The target is a bacterial DUF1987 domain-containing protein.

Target sequence: MDNLDITATETTPEIKFDFSNHHFLFGGESYPEHSDEFYRPILESIQQYSQNDSNEPATFVFKLTYFNSSSARVLMKLFELIDEMGENREINVEWHYHEEDDTMEEFGEDFSDDIENANFKLMSYSDD

Starting nanobody binder, numbered sequentially along the chain: EVQLVESGGGLVQPGGSLRLSCAASGRTDSIRLMGWYRQAPGKGRELVAGIRYKGGRTGYADSVKGRFTISRDNAKNTLYLQMNSLRPEDTAVYYCAFSTGLAVVGQPFEPDYWGQGTLVTVSS

Co-folded model of the target and the binder:
């Protein structure tokens, strides 16, 4: 599969998928005007990746600083796919949040509570 | 689909206690947040307490902190609200509400399912 590299905008996150190294990055803010249109190729690429019969560990890194309700619904679907992959391979999820951002921390805890088959880690950060 | 039926309301004197129950039928894996709302006469509906379906994080409106306790028993598909030290201003119809969406516990959310309500009257 060819890597997926989408540059962040004011309303859409950076997407960096390195399929050969099994590394998937989501960063920035997410409130696209048409969230289904933005996320469709992203979800399709994850679904295609999940169908490959690989035993290599995979790592999903979330460095989101904001997301709206339509993006939240996409994230719920994405974590469902990630958890399904974890049924038969090692999946690591990193949820990065600013230490002062209680809302992002709570959302990470919510997603972590849904995950049964992956290693979900909440990772706080500070200003440099 | 999910149907919610509350019970346990009634007349109680100030300082008294009541325990509300909300029996859910048809519960699905998609429920993420459960809560209690109330509506006093002539007022809007307000959040009282919320609890995550998984993980058990709870949140409360400031007006009820320390007096009310939300809990759930997912094996019985039942949500509870223990109300202690009741005051006349707690008089309201209480509604249980379930949501499939992501929201901050203890802040208003957008429920997908509502119960019919149960009346609590606190009066001397």
């Amino acid at each position: 599969m060819d890597n997926l590299d989408i540059t962040a905008t004011e309303t859409t996150p950076e997407i960096k998928f390195d399929f050969s190294n099994h590394h998937f990055l989501f960063g920035g803010e997410s409130y696209p005007e048409h969230s289904d249109e933005f996320y469709r190729p992203i979800l399709e690429s994850i679904q295609q990746y999940s169908q490959n019969d690989s035993n290599e560990p995979a790592t999903f890194v979330f460095k989101l600083t904001y997301f709206n309700s339509s993006s939240a619904r996409v994230l719920m679907k994405l974590f469902e796919l990630i958890d399904e992959m974890g049924e038969n391979r090692e999946i690591n999820v990193e949820w990065h949040y600013h230490e002062e951002d209680d809302t992002m921390e709570e959302f990470g805890e919510d997603f972590s509570d849904d995950i049964e088959n992956a290693n979900f880690k909440l990772m706080s950060y500070s200003d440099d | 689909e999910v149907q919610l039926v509350e019970s346990g309301g009634g007349l109680v004197q100030p300082g008294g206690s009541l325990r509300l129950s909300c029996a859910a039928s048809g519960r699905t894996d998609s429920i993420r947040l459960m809560g209690w709302y109330r509506q006093a006469p002539g007022k809007g509906r307000e959040l009282v307490a919320g609890i995550r379906y998984k993980g058990g994080r709870t949140g409360y409106a400031d007006s009820v902190k320390g007096r009310f306790t939300i809990s759930r028993d997912n094996a019985k598909n039942t949500l509870y609200l223990q109300m202690n030290s009741l005051r006349p201003e707690d008089t309201a119809v209480y509604y249980c509400a379930f949501s499939t969406g992501l929201a901050v516990v203890g802040q208003p959310f957008e429920p997908d399912y509502w119960g019919q309500g149960t009346l609590v009257t606190v009066s001397s």

All structures and effects on binding are computed estimates, presumably reasonable but not measured.

## Round 1: Ala103 and Val105

The binder's CDR3 loop received two changes, alanine 103 to isoleucine and valine 105 to arginine. Ala103 had grazed target Glu106 and Phe107, while the Val105 backbone hydrogen-bonded to Glu106. This variant was predicted to bind far worse than the starting design, which remained the current lead. It could not be placed reliably on the target, leaving the cause unclear.

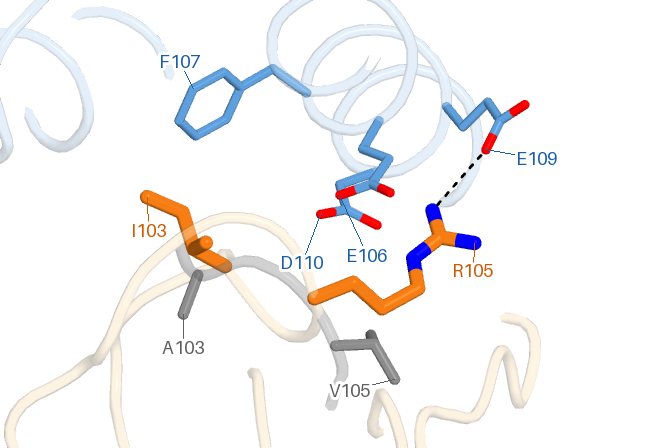
Valine 105 to arginine and alanine 103 to isoleucine, with old side chains gray, new ones orange, and target residues, including Glu106 and Phe107, blue. These views use one predicted model apiece and draw its polar contacts as dashes; the discussion ignores those that don't recur across predictions.

## Round 2: Arg32, Arg52, Gly55 and Val105

The changes were arginine 32 to glycine, arginine 52 to methionine, glycine 55 to asparagine and valine 105 to leucine. Arg32 had formed salt bridges with target Asp110 and Asp114, and Arg52 with Glu106 and Asp110. Per the model, the combination probably lowered affinity greatly. No dependable complex emerged, perhaps because positive charge facing an acidic surface was removed.

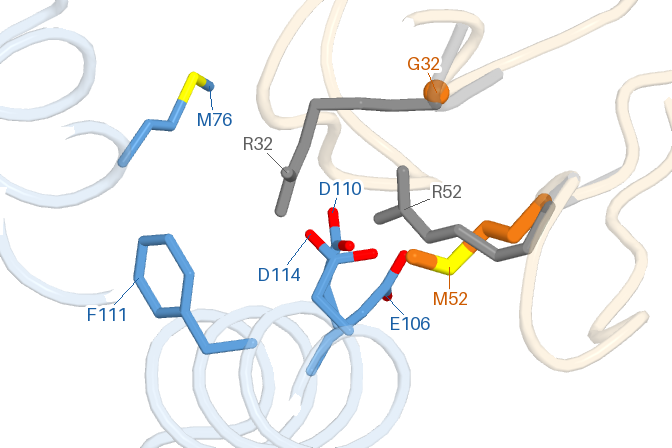
Arginine 32 to glycine and arginine 52 to methionine, overlaid on the earlier pose near target Glu106, Asp110 and Asp114.

## Round 3: Lys54 and Val104

Lysine 54 to threonine accompanied valine 104 to proline. Lys54 had rested against target Asp113, and Val104 against Thr103, Glu106 and Phe107. The predicted interaction was greatly weakened. The variant's position was uncertain, and neither change could be blamed individually.

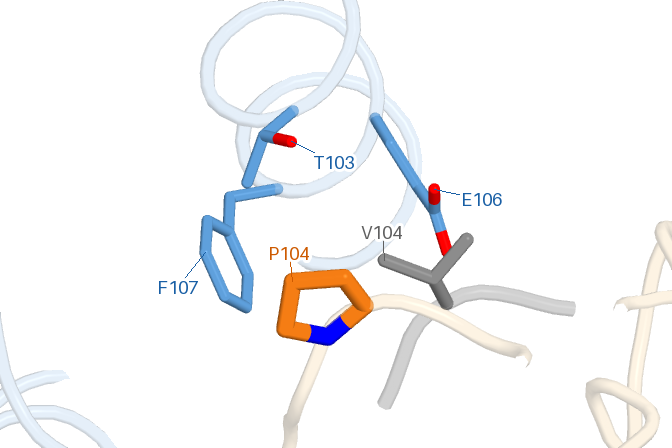
Valine 104 to proline beside target Thr103, Glu106 and Phe107.

## Round 4: Gly55 and Val104

Glycine 55 to glutamate altered a residue skimming target Asp113, and valine 104 to phenylalanine enlarged one touching Phe107. The result was modelled as a much looser binder than the current lead. Charge repulsion and crowding were both plausible, but no trustworthy structure showed either.

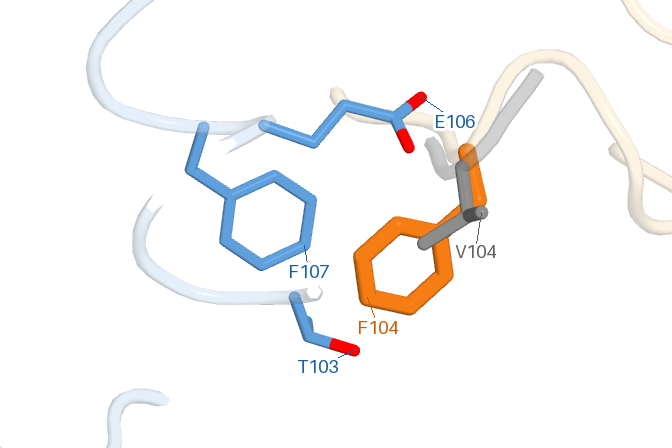
Valine 104 to phenylalanine, overlaid on the earlier pose near target Thr103, Glu106 and Phe107.

## Round 5: Arg32, Arg52, Lys54 and Val104

This round combined arginine 32 to methionine, arginine 52 to lysine, lysine 54 to tyrosine and valine 104 to tyrosine. Each original residue had touched the target's acidic side chains. Computed binding was far worse. With no settled pose, the loss of Arg32's salt bridges was only one possible cause.

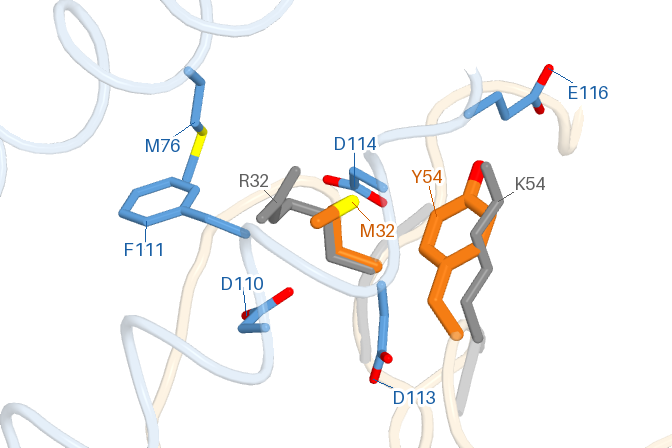
Arginine 32 to methionine and lysine 54 to tyrosine, overlaid on the earlier pose near target Met76, Asp113 and Asp114.

## Round 6: Leu102

Leucine 102 to valine shortened a binder side chain nestled among target Phe67, Ala72, Phe107, Asp110 and Phe111. According to the model, this probably reduced affinity sharply. The new contacts were unresolved, but valine, which branches close to the backbone, may have fitted this largely hydrophobic patch poorly.

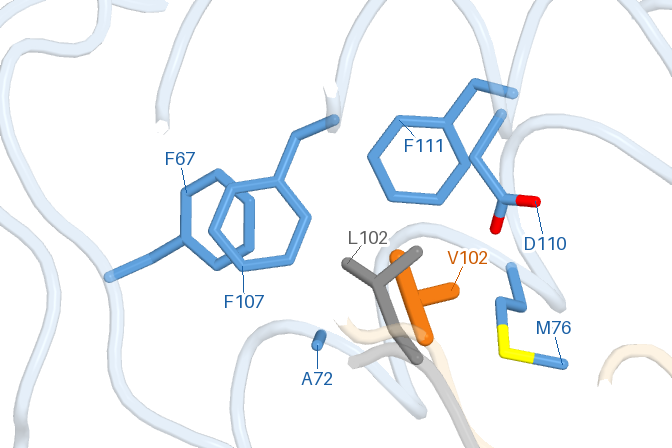
Leucine 102 to valine among target Phe67, Ala72, Phe107 and Phe111.

## Round 7: Arg57

Arginine 57 to glutamine neutralized a CDR2 residue that lay against target Glu106 and formed a salt bridge with Glu109. The modelled interaction was much weaker. No reliable pose was found, though the loss suggested that the charge pairing mattered.

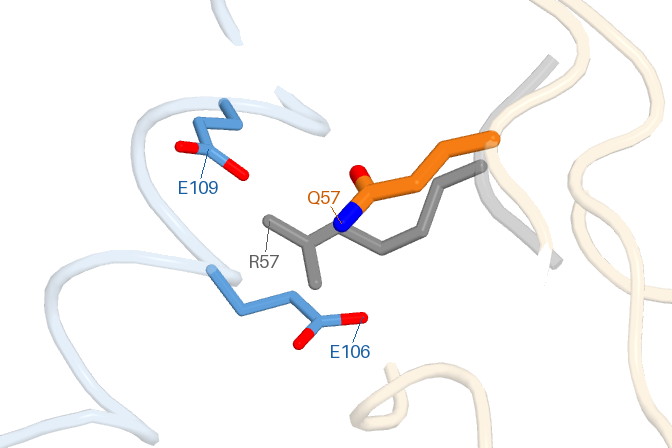
Arginine 57 to glutamine near target Glu106 and Glu109.

## Round 8: Arg32 and Leu102

Arginine 32 to lysine altered the partner of target Met76, Asp110 and Asp114, while leucine 102 to lysine altered the residue in the hydrophobic patch. The prediction was a far looser binder than the current lead. Its placement was doubtful, but burying a charge is costly, and lysine may not have reproduced arginine's salt bridges.

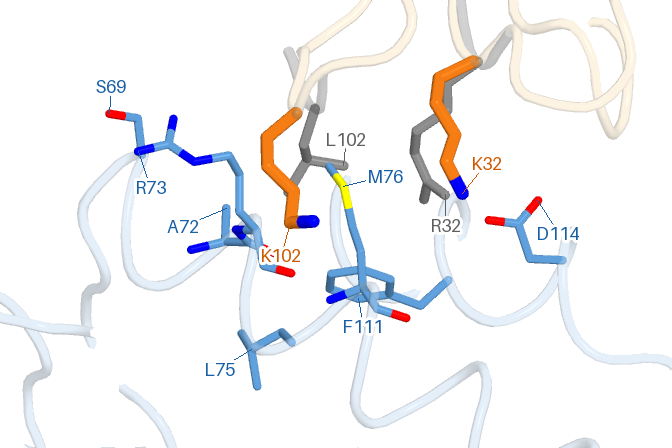
Leucine 102 to lysine and arginine 32 to lysine, overlaid on the earlier pose near target Met76, Phe111 and Asp114.

## Round 9: Val104

Valine 104 to isoleucine added one carbon where the binder met target Thr103, Glu106 and Phe107. The variant was expected to bind worse, so the starting design still stood. No convincing complex formed in the model, possibly because space here was limited.

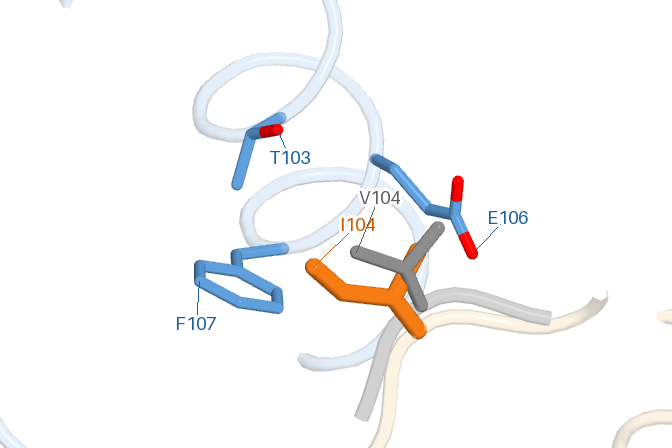
Valine 104 to isoleucine, overlaid on the earlier pose near target Thr103, Glu106 and Phe107.

## Round 10: Arg52

Arginine 52 to histidine replaced a CDR2 residue salt-bridged to target Glu106 and Asp110. Per the model, this probably boosted affinity, and the variant became the current lead. His52 lay against both acids and hydrogen-bonded to Glu106, while the binder's Gly55 backbone gained a hydrogen bond to target Asp113. A compact polar ring may have let the loop settle closer.

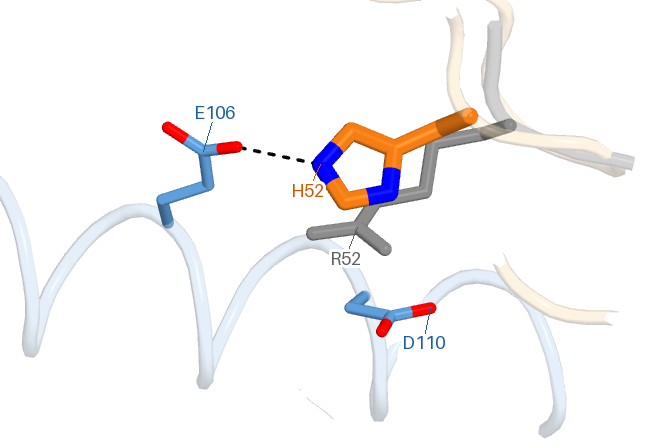
Arginine 52 to histidine beside target Glu106 and Asp110.

## Round 11: Gly55, Leu102, Gly106 and Glu110

The binder's changes were glycine 55 to serine, leucine 102 to proline, glycine 106 to arginine and glutamate 110 to aspartate. Gly55 had bonded to target Asp113 and Leu102 had occupied the hydrophobic patch, while the others lacked lasting contacts. The predicted interaction was strengthened, and all four changes were carried forward.

Pro102 met target Ala72, Arg73, Met76 and Phe111, and Arg106 reached target Thr103 and formed a salt bridge with Asp102. Ser55 only brushed Asp113. The added charge pairing may have helped while proline kept the patch covered, but no change was tested alone.

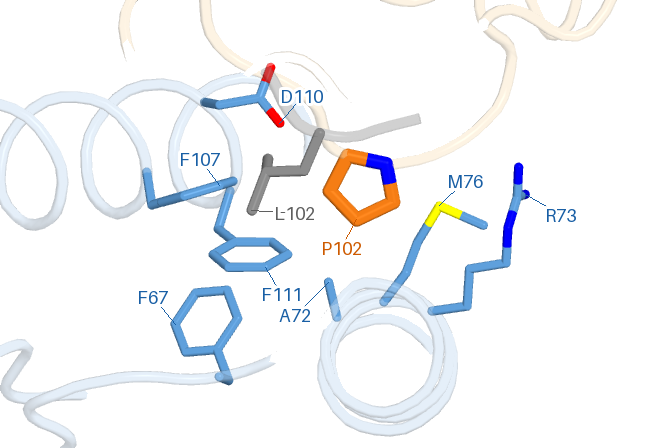
Leucine 102 to proline among target Ala72, Arg73, Met76 and Phe111.

## Round 12: Val104

Valine 104 to proline was now tried alone, at a residue touching target Glu106 and Phe107. The result was computed to be a much looser binder than the current lead. Proline kept those contacts, but binder His52 lost its hydrogen bond to target Glu106, and Lys54 lost a salt bridge with Asp114. The rigid ring may have strained the loop and shifted the binder.

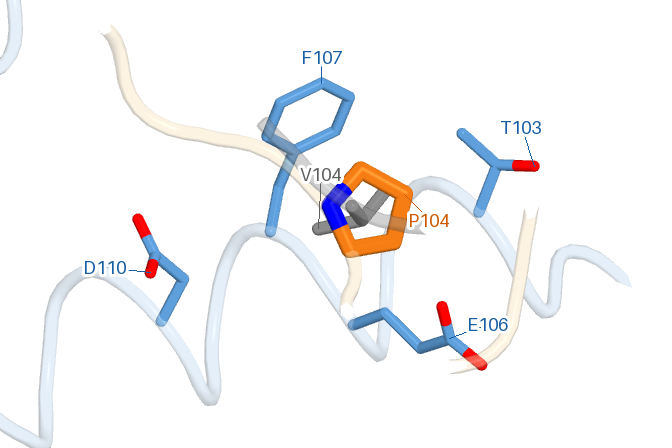
Valine 104 to proline near target Glu106, Phe107 and Asp110.

## Round 13: Ser55

Serine 55 to arginine lengthened a residue in faint contact with target Asp113. Predicted binding was about the same, and serine stayed. Arg55 formed a salt bridge with Asp113 and hydrogen-bonded to the target's Glu109 backbone, but binder Arg57 traded its bridge with Asp113 for one with Glu106. The neighboring arginines may simply have redistributed the available partners.

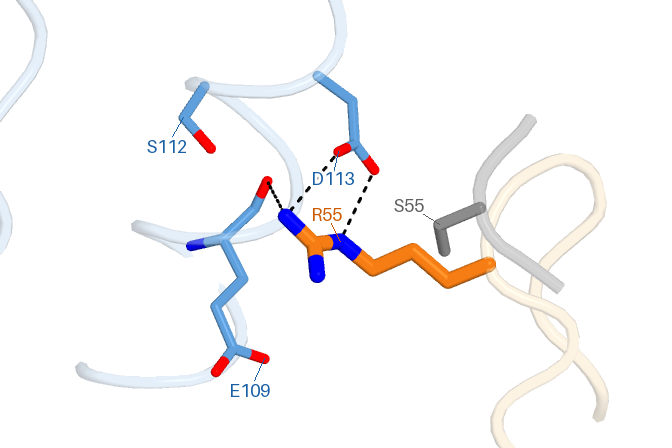
Serine 55 to arginine near target Glu109, Ser112 and Asp113.

## Round 14: Arg57

Arginine 57 to glycine removed a side chain that, in the current lead, paired with target Glu109 and Asp113. The model indicated a probable large drop in affinity. Gly57 made no persistent contact, suggesting, as glutamine had, that this position needed a long, positive side chain.

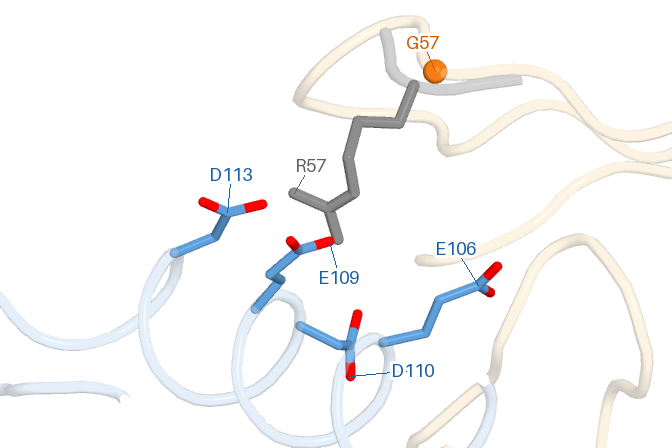
Arginine 57 to glycine near target Glu109 and Asp113.

## Round 15: Asp112

Aspartate 112 to proline replaced the binder's salt-bridge partner for target Arg73. The computed interaction was severely weakened. Pro112 did not engage the target, and binder Arg106 and Gln107 also lost packing contacts, so both lost charge and altered loop shape may have contributed.

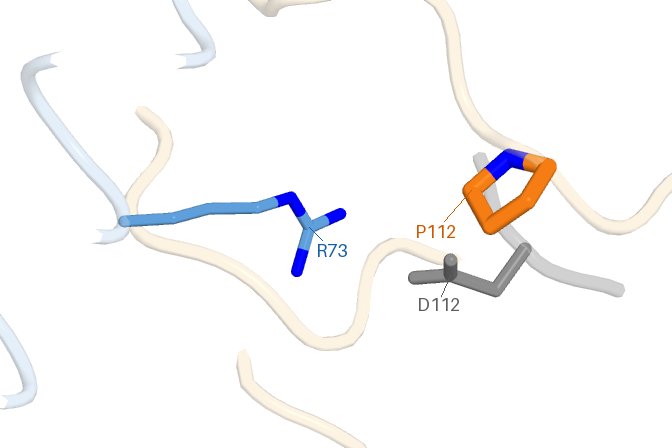
Aspartate 112 to proline beside target Arg73.

## Round 16: Val104 and Asp112

Valine 104 to leucine and aspartate 112 to tryptophan enlarged the residues touching target Phe107 and Arg73, respectively. The variant was predicted to be a far looser binder than the current lead. Its pose was unresolved, but crowding or the missing acidic group could have been responsible.

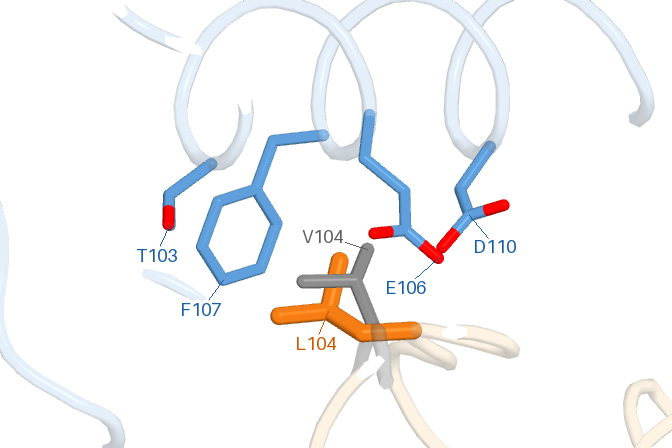
Valine 104 to leucine near target Thr103, Glu106 and Phe107.

## Round 17: Ala103 and Val104

Alanine 103 to glycine was paired with valine 104 to proline. Ala103 had lightly touched target Phe107 and Asp110, while Val104 lay against Glu106 and Phe107. This variant was predicted to bind better and became the current lead.

The Gly103 backbone hydrogen-bonded to target Asp110, Pro104 kept valine's contacts, and the binder's Arg106 backbone gained a hydrogen bond to target Glu106. Since proline alone had fared badly in round 12, glycine made the difference here, perhaps by allowing backbone angles that accommodated the ring.

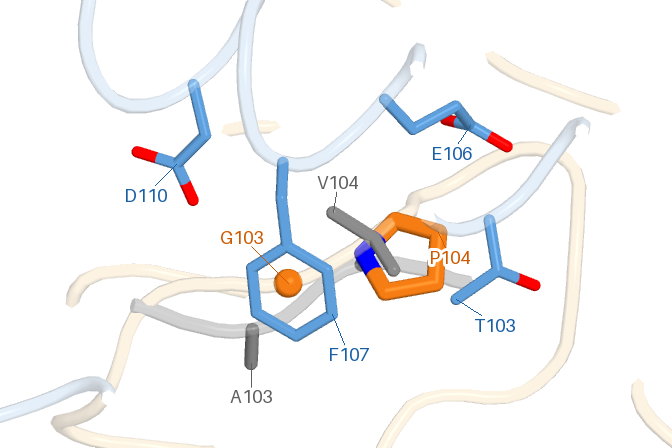
Valine 104 to proline and alanine 103 to glycine near target Glu106, Phe107 and Asp110.

## What the predictions favor

The round 17 design was the best overall. It carried His52, Ser55, Pro102, Gly103, Pro104, Arg106 and Asp110 and was predicted to bind far better than the start, with moderate confidence in its interface.

Final sequence: EVQLVESGGGLVQPGGSLRLSCAASGRTDSIRLMGWYRQAPGKGRELVAGIHYKSGRTGYADSVKGRFTISRDNAKNTLYLQMNSLRPEDTAVYYCAFSTGPGPVRQPFDPDYWGQGTLVTVSS

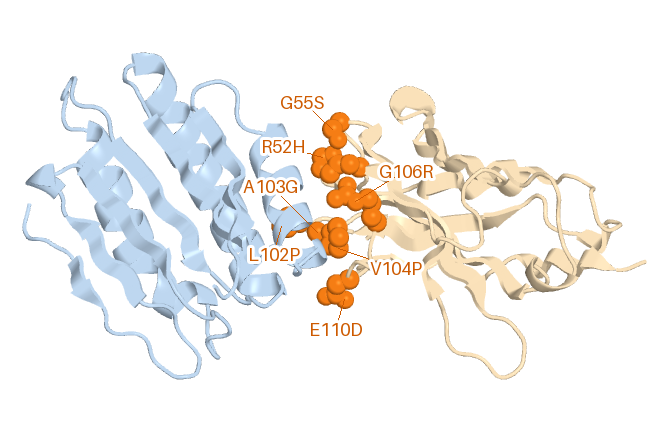
The final complex, with the target pale blue, the binder pale orange and side chains that differ from the start as orange spheres.

Against this target's acidic helical face, the predictions favor arginine at binder position 57 and a compact histidine at 52. Arg32 and Arg106 supply further salt bridges, although neither was changed alone, and an acidic residue at 112 complements target Arg73.

Toward the hydrophobic patch around target Met76, Phe107 and Phe111, they favor compact nonpolar residues at 102 and 104, best realized as Pro102, Gly103 and Pro104 together. The backbone of binder residues 105 to 107 then hydrogen-bonds to target Glu106.

They disfavor valine at 102, larger side chains at 104, proline at 104 without the preceding glycine, and removing the charge at 57 or 112. An extra arginine at 55 offers no predicted gain.